# Fitting an antibody to the helices of uteroglobin

This site on bovine uteroglobin mixes greasy methionine, leucine and isoleucine side chains with acids, amides and a tyrosine. An antibody Fv must cover the nonpolar surface while leaving each polar group either a partner or access to water.

Target sequence: EVCPSLLYVLGNLIAGTPSSFEATLEPFSPDEDMKEATSQLKTLVDTLSPKAKDSMLELMMKIIQSPECA

Starting Fv: VH: EVQLVQSGAEVKKPGSSVKVSCKASGGTSKFYLVSWVRQAPGQGLEWMGGILPRLGTANYAQKFQGRVTITADESTSTAYMELSSLRSEDTAVYYCARLEFFPGYLPVSWGQGTLVTVSS VL: NFMLTQPHSVSESPGKTVTISCTRSSGRIYILFLYWYQQRPGSAPTTVIYRYDQRPSGVPDRFSGSIDSSSNSASLTISGLKTEDEADYYCQSNDFGFNIMVFGGGTKLTVL

Predicted complex (target, then binder):
Amino acid sequence: EVCPSLLYVLGNLIAGTPSSFEATLEPFSPDEDMKEATSQLKTLVDTLSPKAKDSMLELMMKIIQSPECA
Amino acid sequence: EVQLVQSGAEVKKPGSSVKVSCKASGGTSKFYLVSWVRQAPGQGLEWMGGILPRLGTANYAQKFQGRVTITADESTSTAYMELSSLRSEDTAVYYCARLEFFPGYLPVSWGQGTLVTVSS
Amino acid sequence: NFMLTQPHSVSESPGKTVTISCTRSSGRIYILFLYWYQQRPGSAPTTVIYRYDQRPSGVPDRFSGSIDSSSNSASLTISGLKTEDEADYYCQSNDFGFNIMVFGGGTKLTVL
């Protein structure tokens, strides 16, 4: 339950567009400071190398396969 | 839009093996699951197993453990399912289905299906 | 370790609305892993709903999905029924590890 929702947000942070990432946050009703902070975070993440992003996504796939997420 | 094209129909004798291929085009993600699902005549959909090609890990339904092998070749964007020791009840349409994990939980894409007929 | 239960068949007249249910036997329905497929005779399944209420591109907006937490069920609703909607419909979710597909038994929709 928690793992699927968190991984959906994180997947969009790393591999999504700014708008798709923002959309994943809307169910949690972020205030303006939260929106600004997460927008700044998205900008920084989008500067990461393709290799770094791929490595993070691969680690996330391993986490999804973990019994701890079940 | 990811499109999946499967190998053609096969007629097999009991006791033999079949290997069905599933080639993807149009996909941009390296992080996807390919599942194999079969449908016997007049029956529902039955999951056989799947593979995460990036990790090289496969998982199989208990019913098929020991008879099915699922593999993938990322360089050709092709997944394979091999079912051995065929019986008449293995007569079915075999589908591949693909889920791209990231950005997350996109629509499942289906191959066109491969009819495998097992008869004497 | 759960089952998804669907009615075996439903029928309704053109232009009307039909709802197909999908009830999970144990554990909560995960909304991110709730799919609906349409399968016309002789054809492969196609996705009509993903993430419980989202339509893929090309699927008409008369198809909609919903969740009822109190009954632990999902529903596919088709309004403005057309004869071309006559098909088998399957709900699907995942079991342990997100890579195990669990299908409902399927519902035959007849448009009379």

All structures and binding outcomes here are computed, and none is measured. The prefixes H: and L: mark the binder's heavy and light chains, and target residues have no prefix. Numbering is sequential along each chain. Each step mutates the baseline, the best design so far.

## The light-chain rim

Step 1. What do L:Y30->R, L:I31->S and L:D53->N do together?

Prediction: The variant ranks higher and becomes the baseline. L:Y30 rests against E1, whereas the arginine only grazes E1 and P4. The other two positions have no lasting target contact before or after. A few contacts elsewhere disappear, so the modelled interface does not explain the gain.

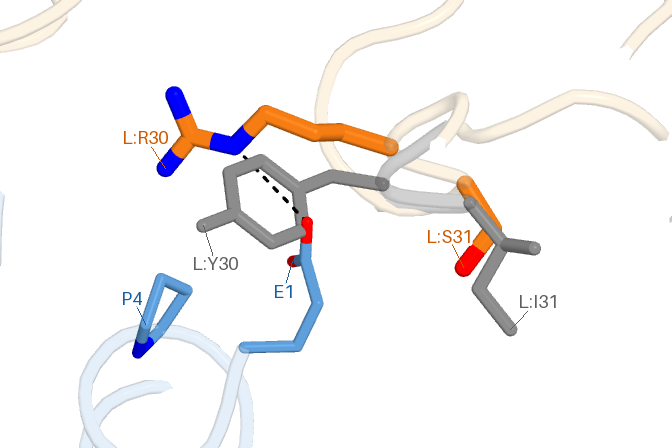
L:Y30->R and L:I31->S, with old side chains in gray, new ones in orange, and target residues E1 and P4 in blue. Throughout, dashed lines are the polar contacts of just the one model drawn; the discussion ignores those that don't recur across predictions.

## Around Y8 and Q65

Step 2. How does the design respond to H:L52->Y with H:Y105->Q?

Prediction: The pair is predicted to impair binding and is dropped. Tyrosine at H:52 keeps leucine's contact with M61 but loses Q65. H:Y105 lies against Y8 and I64 and hydrogen-bonds to the P4 backbone, while glutamine merely brushes Y8. Losing the ring's broad surface is a plausible cost, though either mutation could be responsible.

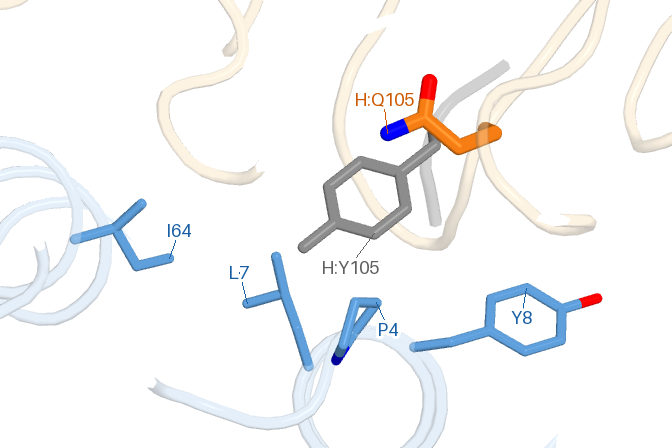
H:Y105->Q with target residues P4, L7, Y8 and I64.

Step 3. What is the effect of L:N99->K?

Prediction: It is predicted to be neutral, so the baseline stands. Asparagine scarcely reaches Q65, while the longer lysine lies against it and hydrogen-bonds to its backbone. Losses elsewhere may offset this, including hydrogen bonds from H:P103 and H:Y105 to the target backbone.

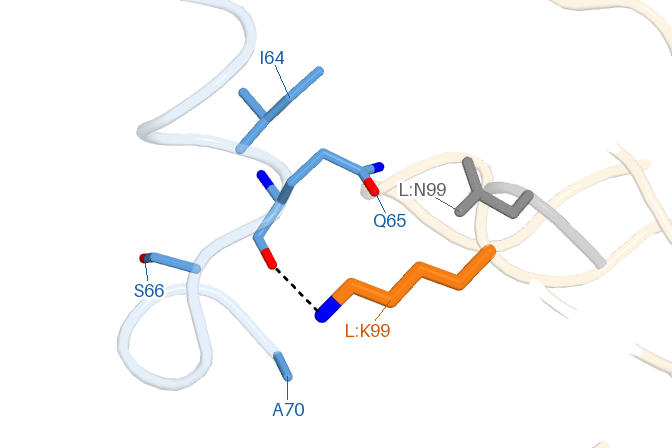
L:N99->K with target residues I64, Q65, S66 and A70.

## The central helical face

Step 4. How do H:F31->T, H:P103->H and H:Y105->F fare?

Prediction: Predicted affinity decreases sharply, and the set is discarded. In the baseline, H:F31 covers D54, L57, E58 and M61, while H:P103 fits against N12 and A15 and shares a backbone hydrogen bond with N12. The mutations remove an aromatic ring, proline's backbone restraint and the H:Y105 hydroxyl. The variant cannot be placed reliably on the target, so its contacts are unknown.

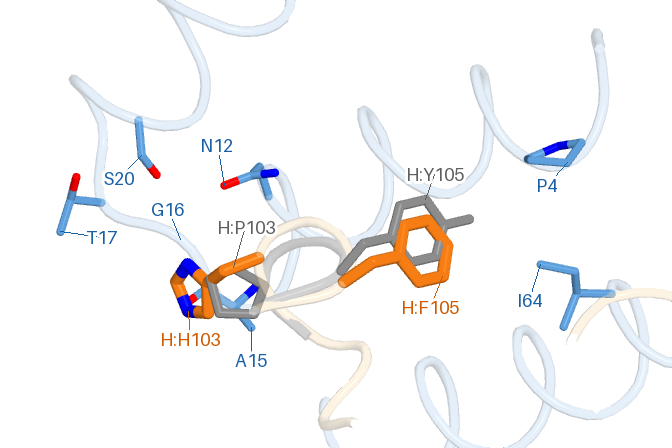
H:P103->H and H:Y105->F with target residues including P4, N12, A15 and I64.

Step 5. What follows from H:F31->R, L:R30->H and L:L32->M?

Prediction: The variant ranks far lower and is set aside. It replaces the ring at H:31, a glancing arginine, and a leucine that touches P4 and Y8. A charged group may suit the nonpolar L57 and M61 poorly. However, the new binding geometry is uncertain, and H:F31 is never changed alone.

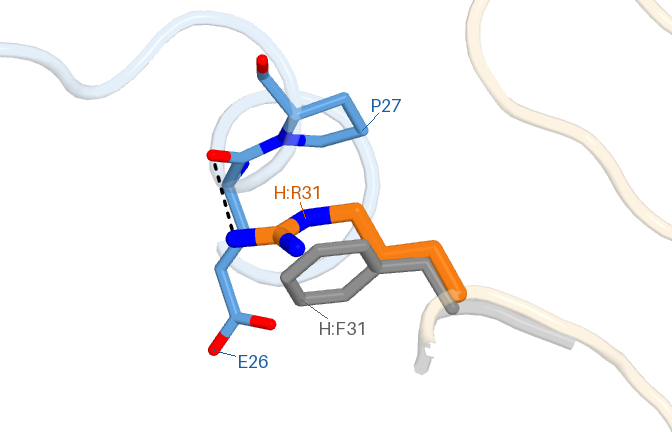
H:F31->R with target residues E26 and P27, the old binder overlaid on the new pose.

Step 6. What happens with H:F102->L, H:Y105->D and L:F33->V?

Prediction: The combination is predicted to be strongly deleterious, and the baseline is kept. H:F102 sits against G11, L57, M60 and M61, H:Y105 against Y8 and I64, and L:F33 against P4. Smaller side chains probably cover less of this surface, and aspartate is costly to bury. No trustworthy pose emerges to test either idea.

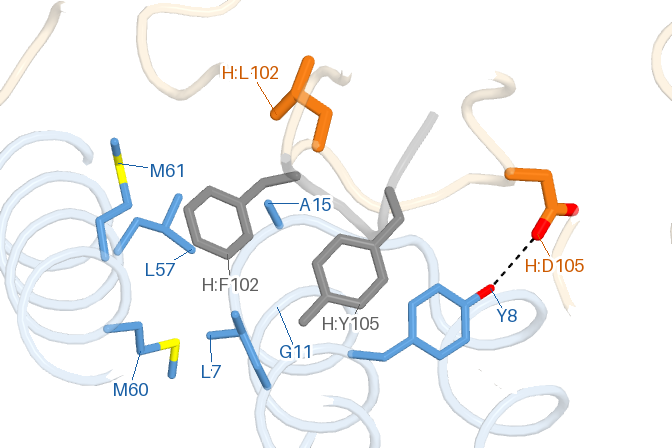
H:F102->L and H:Y105->D with target residues including Y8, G11, L57, M60 and M61.

## The second loop of each chain

Step 7. Where does a variant with H:L52->I, H:T57->H and L:F96->L rank?

Prediction: It ranks about level with the baseline and is not adopted. Isoleucine preserves the contacts with M61 and Q65, histidine loses threonine's faint touch on Q65, and leucine at L:96 settles more firmly against A70. These modest shifts appear to matter little or to cancel.

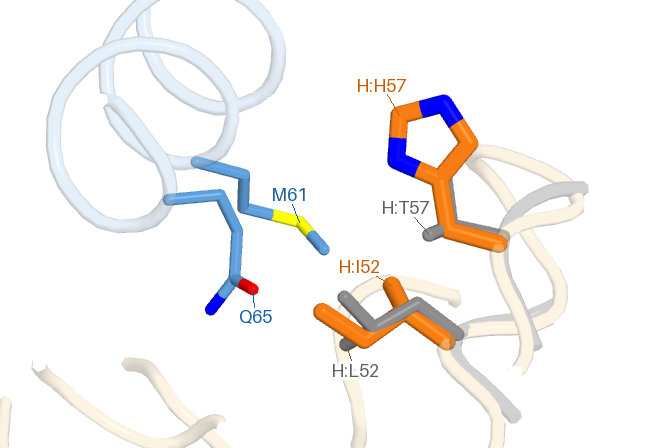
H:L52->I and H:T57->H with target residues M61 and Q65.

Step 8. What comes of pairing H:T57->N with L:F33->M?

Prediction: Predicted affinity is essentially unchanged, and neither mutation is kept. Asparagine turns a marginal contact with Q65 into a hydrogen bond, which may gain little over bonding to water. Methionine covers P4 as phenylalanine does, suggesting that another sizeable nonpolar group can serve there.

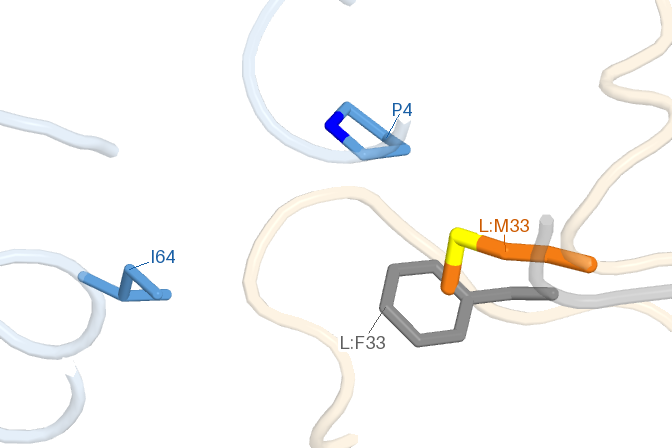
L:F33->M with target residues P4 and I64.

Step 9. How does L:R51->V affect the design?

Prediction: The predicted effect is negative, so arginine stays. It lies along Y8 and hydrogen-bonds to it, whereas the short, nonpolar valine makes no stable target contact. H:Y105 also loses its hold on P4 and I64. The likeliest reading is that Y8 favors a long, polar partner here.

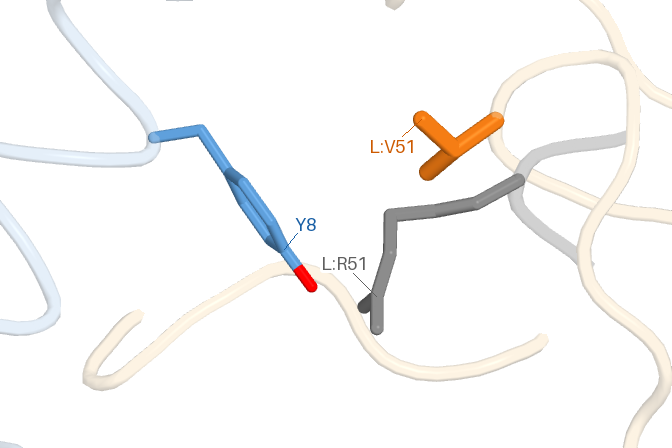
L:R51->V with target residue Y8.

Step 10. What does H:L52->I do by itself?

Prediction: The mutation is predicted to be neutral, and leucine remains. Isoleucine keeps the contact with Q65 but loses M61. Together with step 7, this suggests that the position tolerates either branching pattern in a side chain of this size.

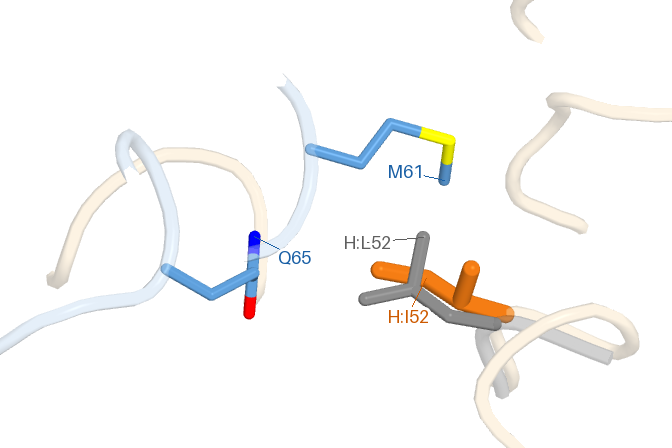
H:L52->I with target residues M61 and Q65.

## The target's termini and nearby helices

Step 11. What results from L:L32->G?

Prediction: Predicted affinity increases, and glycine enters the baseline. Leucine presses on P4 and Y8, while glycine hardly meets P4, and some H:P103 and H:Y105 contacts also vanish. The contacts do not account for the gain. Removing the side chain may relieve crowding or let the loop adopt an easier shape.

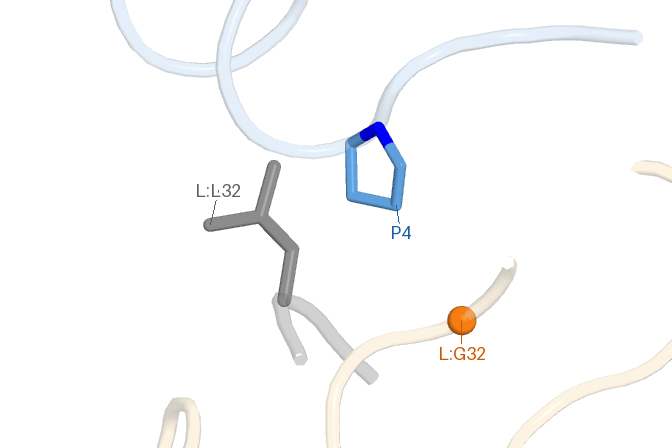
L:L32->G with target residue P4, the old binder overlaid on the new pose.

Step 12. How do L:F98->L and L:N99->K act together?

Prediction: They are predicted to improve binding, and both are carried forward. Phenylalanine contacts L7 and I64, while the smaller leucine only skims I64 and Q65. Lysine trades asparagine's hydrogen bond with Q65 for one to the S66 backbone, while lying along Q65. Elsewhere, H:N59 bonds to Q65, H:P103 regains its bond to the N12 backbone, and L:F33 reaches Y8. Lysine alone is neutral in step 3, so the gain may depend on the leucine or on the changed baseline.

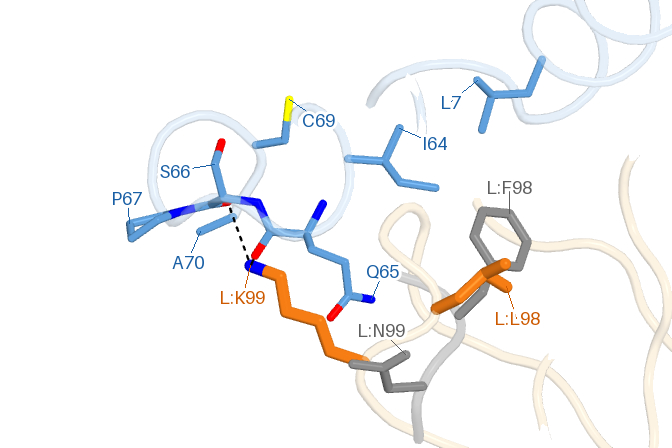
L:F98->L and L:N99->K with target residues including L7, I64, Q65 and S66.

Step 13. Where does L:S31->Y leave the design?

Prediction: Its rank hardly moves, and serine is retained. Serine has only slight contact with E1 and P4, whereas tyrosine leans on E1. Chain ends are often mobile and well hydrated, so covering this one may bring little.

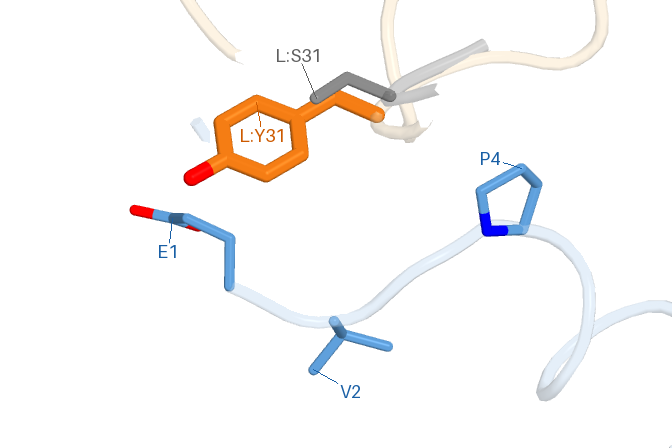
L:S31->Y with target residues E1, V2 and P4.

Step 14. What is the outcome of L:R51->V with L:K99->L?

Prediction: The pair is predicted to be deleterious and is rejected. Valine still touches Y8 and leucine still touches Q65, but the hydrogen bonds to Y8 and the S66 backbone are gone. Nonpolar contact alone seems a poor substitute. Because L:R51->V also ranks lower in step 9, the share due to L:K99->L is unclear.

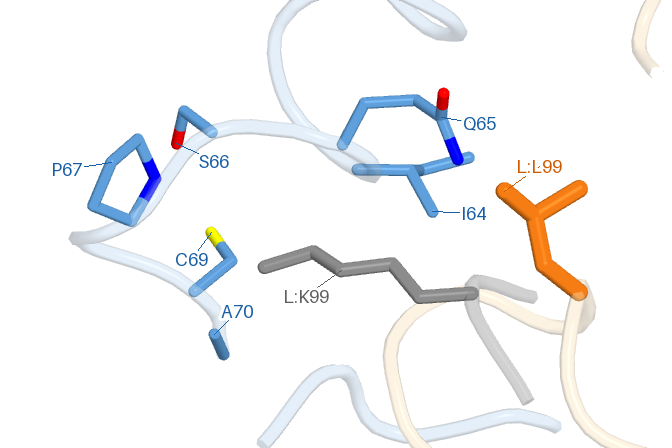
L:K99->L with target residues including I64, Q65 and S66.

Step 15. What do H:G104->F, L:L98->F and L:K99->T bring?

Prediction: The variant ranks lower, leaving the baseline in place. Glycine at H:104 lightly touches Y8 and N12, while phenylalanine spreads over N12, G16 and S20. Its neighbour H:P103 loses the bond to the N12 backbone, perhaps because the loop shifts. Contact at L:98 stays faint, and threonine at L:99 loses the S66 bond. No single mutation can be blamed.

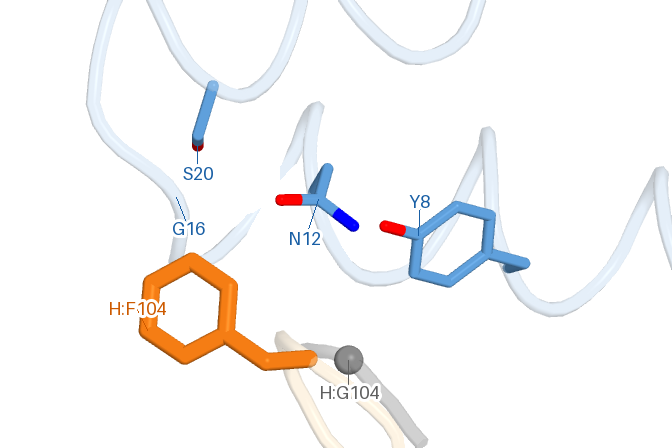
H:G104->F with target residues Y8, N12, G16 and S20.

## The whole interface

The best design comes from step 12 and ranks far above the start, with moderate confidence in its predicted interface. It carries L:Y30->R, L:I31->S, L:L32->G, L:D53->N, L:F98->L and L:N99->K.

Final Fv: VH: EVQLVQSGAEVKKPGSSVKVSCKASGGTSKFYLVSWVRQAPGQGLEWMGGILPRLGTANYAQKFQGRVTITADESTSTAYMELSSLRSEDTAVYYCARLEFFPGYLPVSWGQGTLVTVSS VL: NFMLTQPHSVSESPGKTVTISCTRSSGRIRSGFLYWYQQRPGSAPTTVIYRYNQRPSGVPDRFSGSIDSSSNSASLTISGLKTEDEADYYCQSNDFGLKIMVFGGGTKLTVL

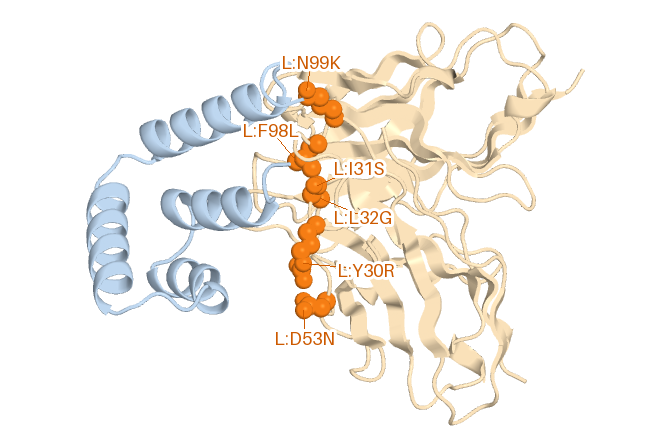
The final complex, with the target in pale blue, the binder in pale orange, and side chains that differ from the start as orange spheres.

The predictions favor a nonpolar core over L57, M60 and M61, built from aromatic H:F31, H:F101 and H:F102, with leucine or isoleucine at H:52 alongside. H:P103 meets the N12 backbone, and H:Y105 covers Y8. Support for these rings and the proline comes only from modelled contacts and combined mutations. H:K30 and H:R54 form salt bridges with D54 and E58, though neither is varied.

On the light chain, the predictions favor arginine at L:51 for Y8, a sizeable nonpolar residue at L:33 for P4, glycine at L:32, and leucine with lysine at L:98 and L:99 near Q65 and S66. They argue against stripping rings from the core, replacing the hydrogen-bonding arginine with a short nonpolar side chain, or adding bulk merely to make more contact.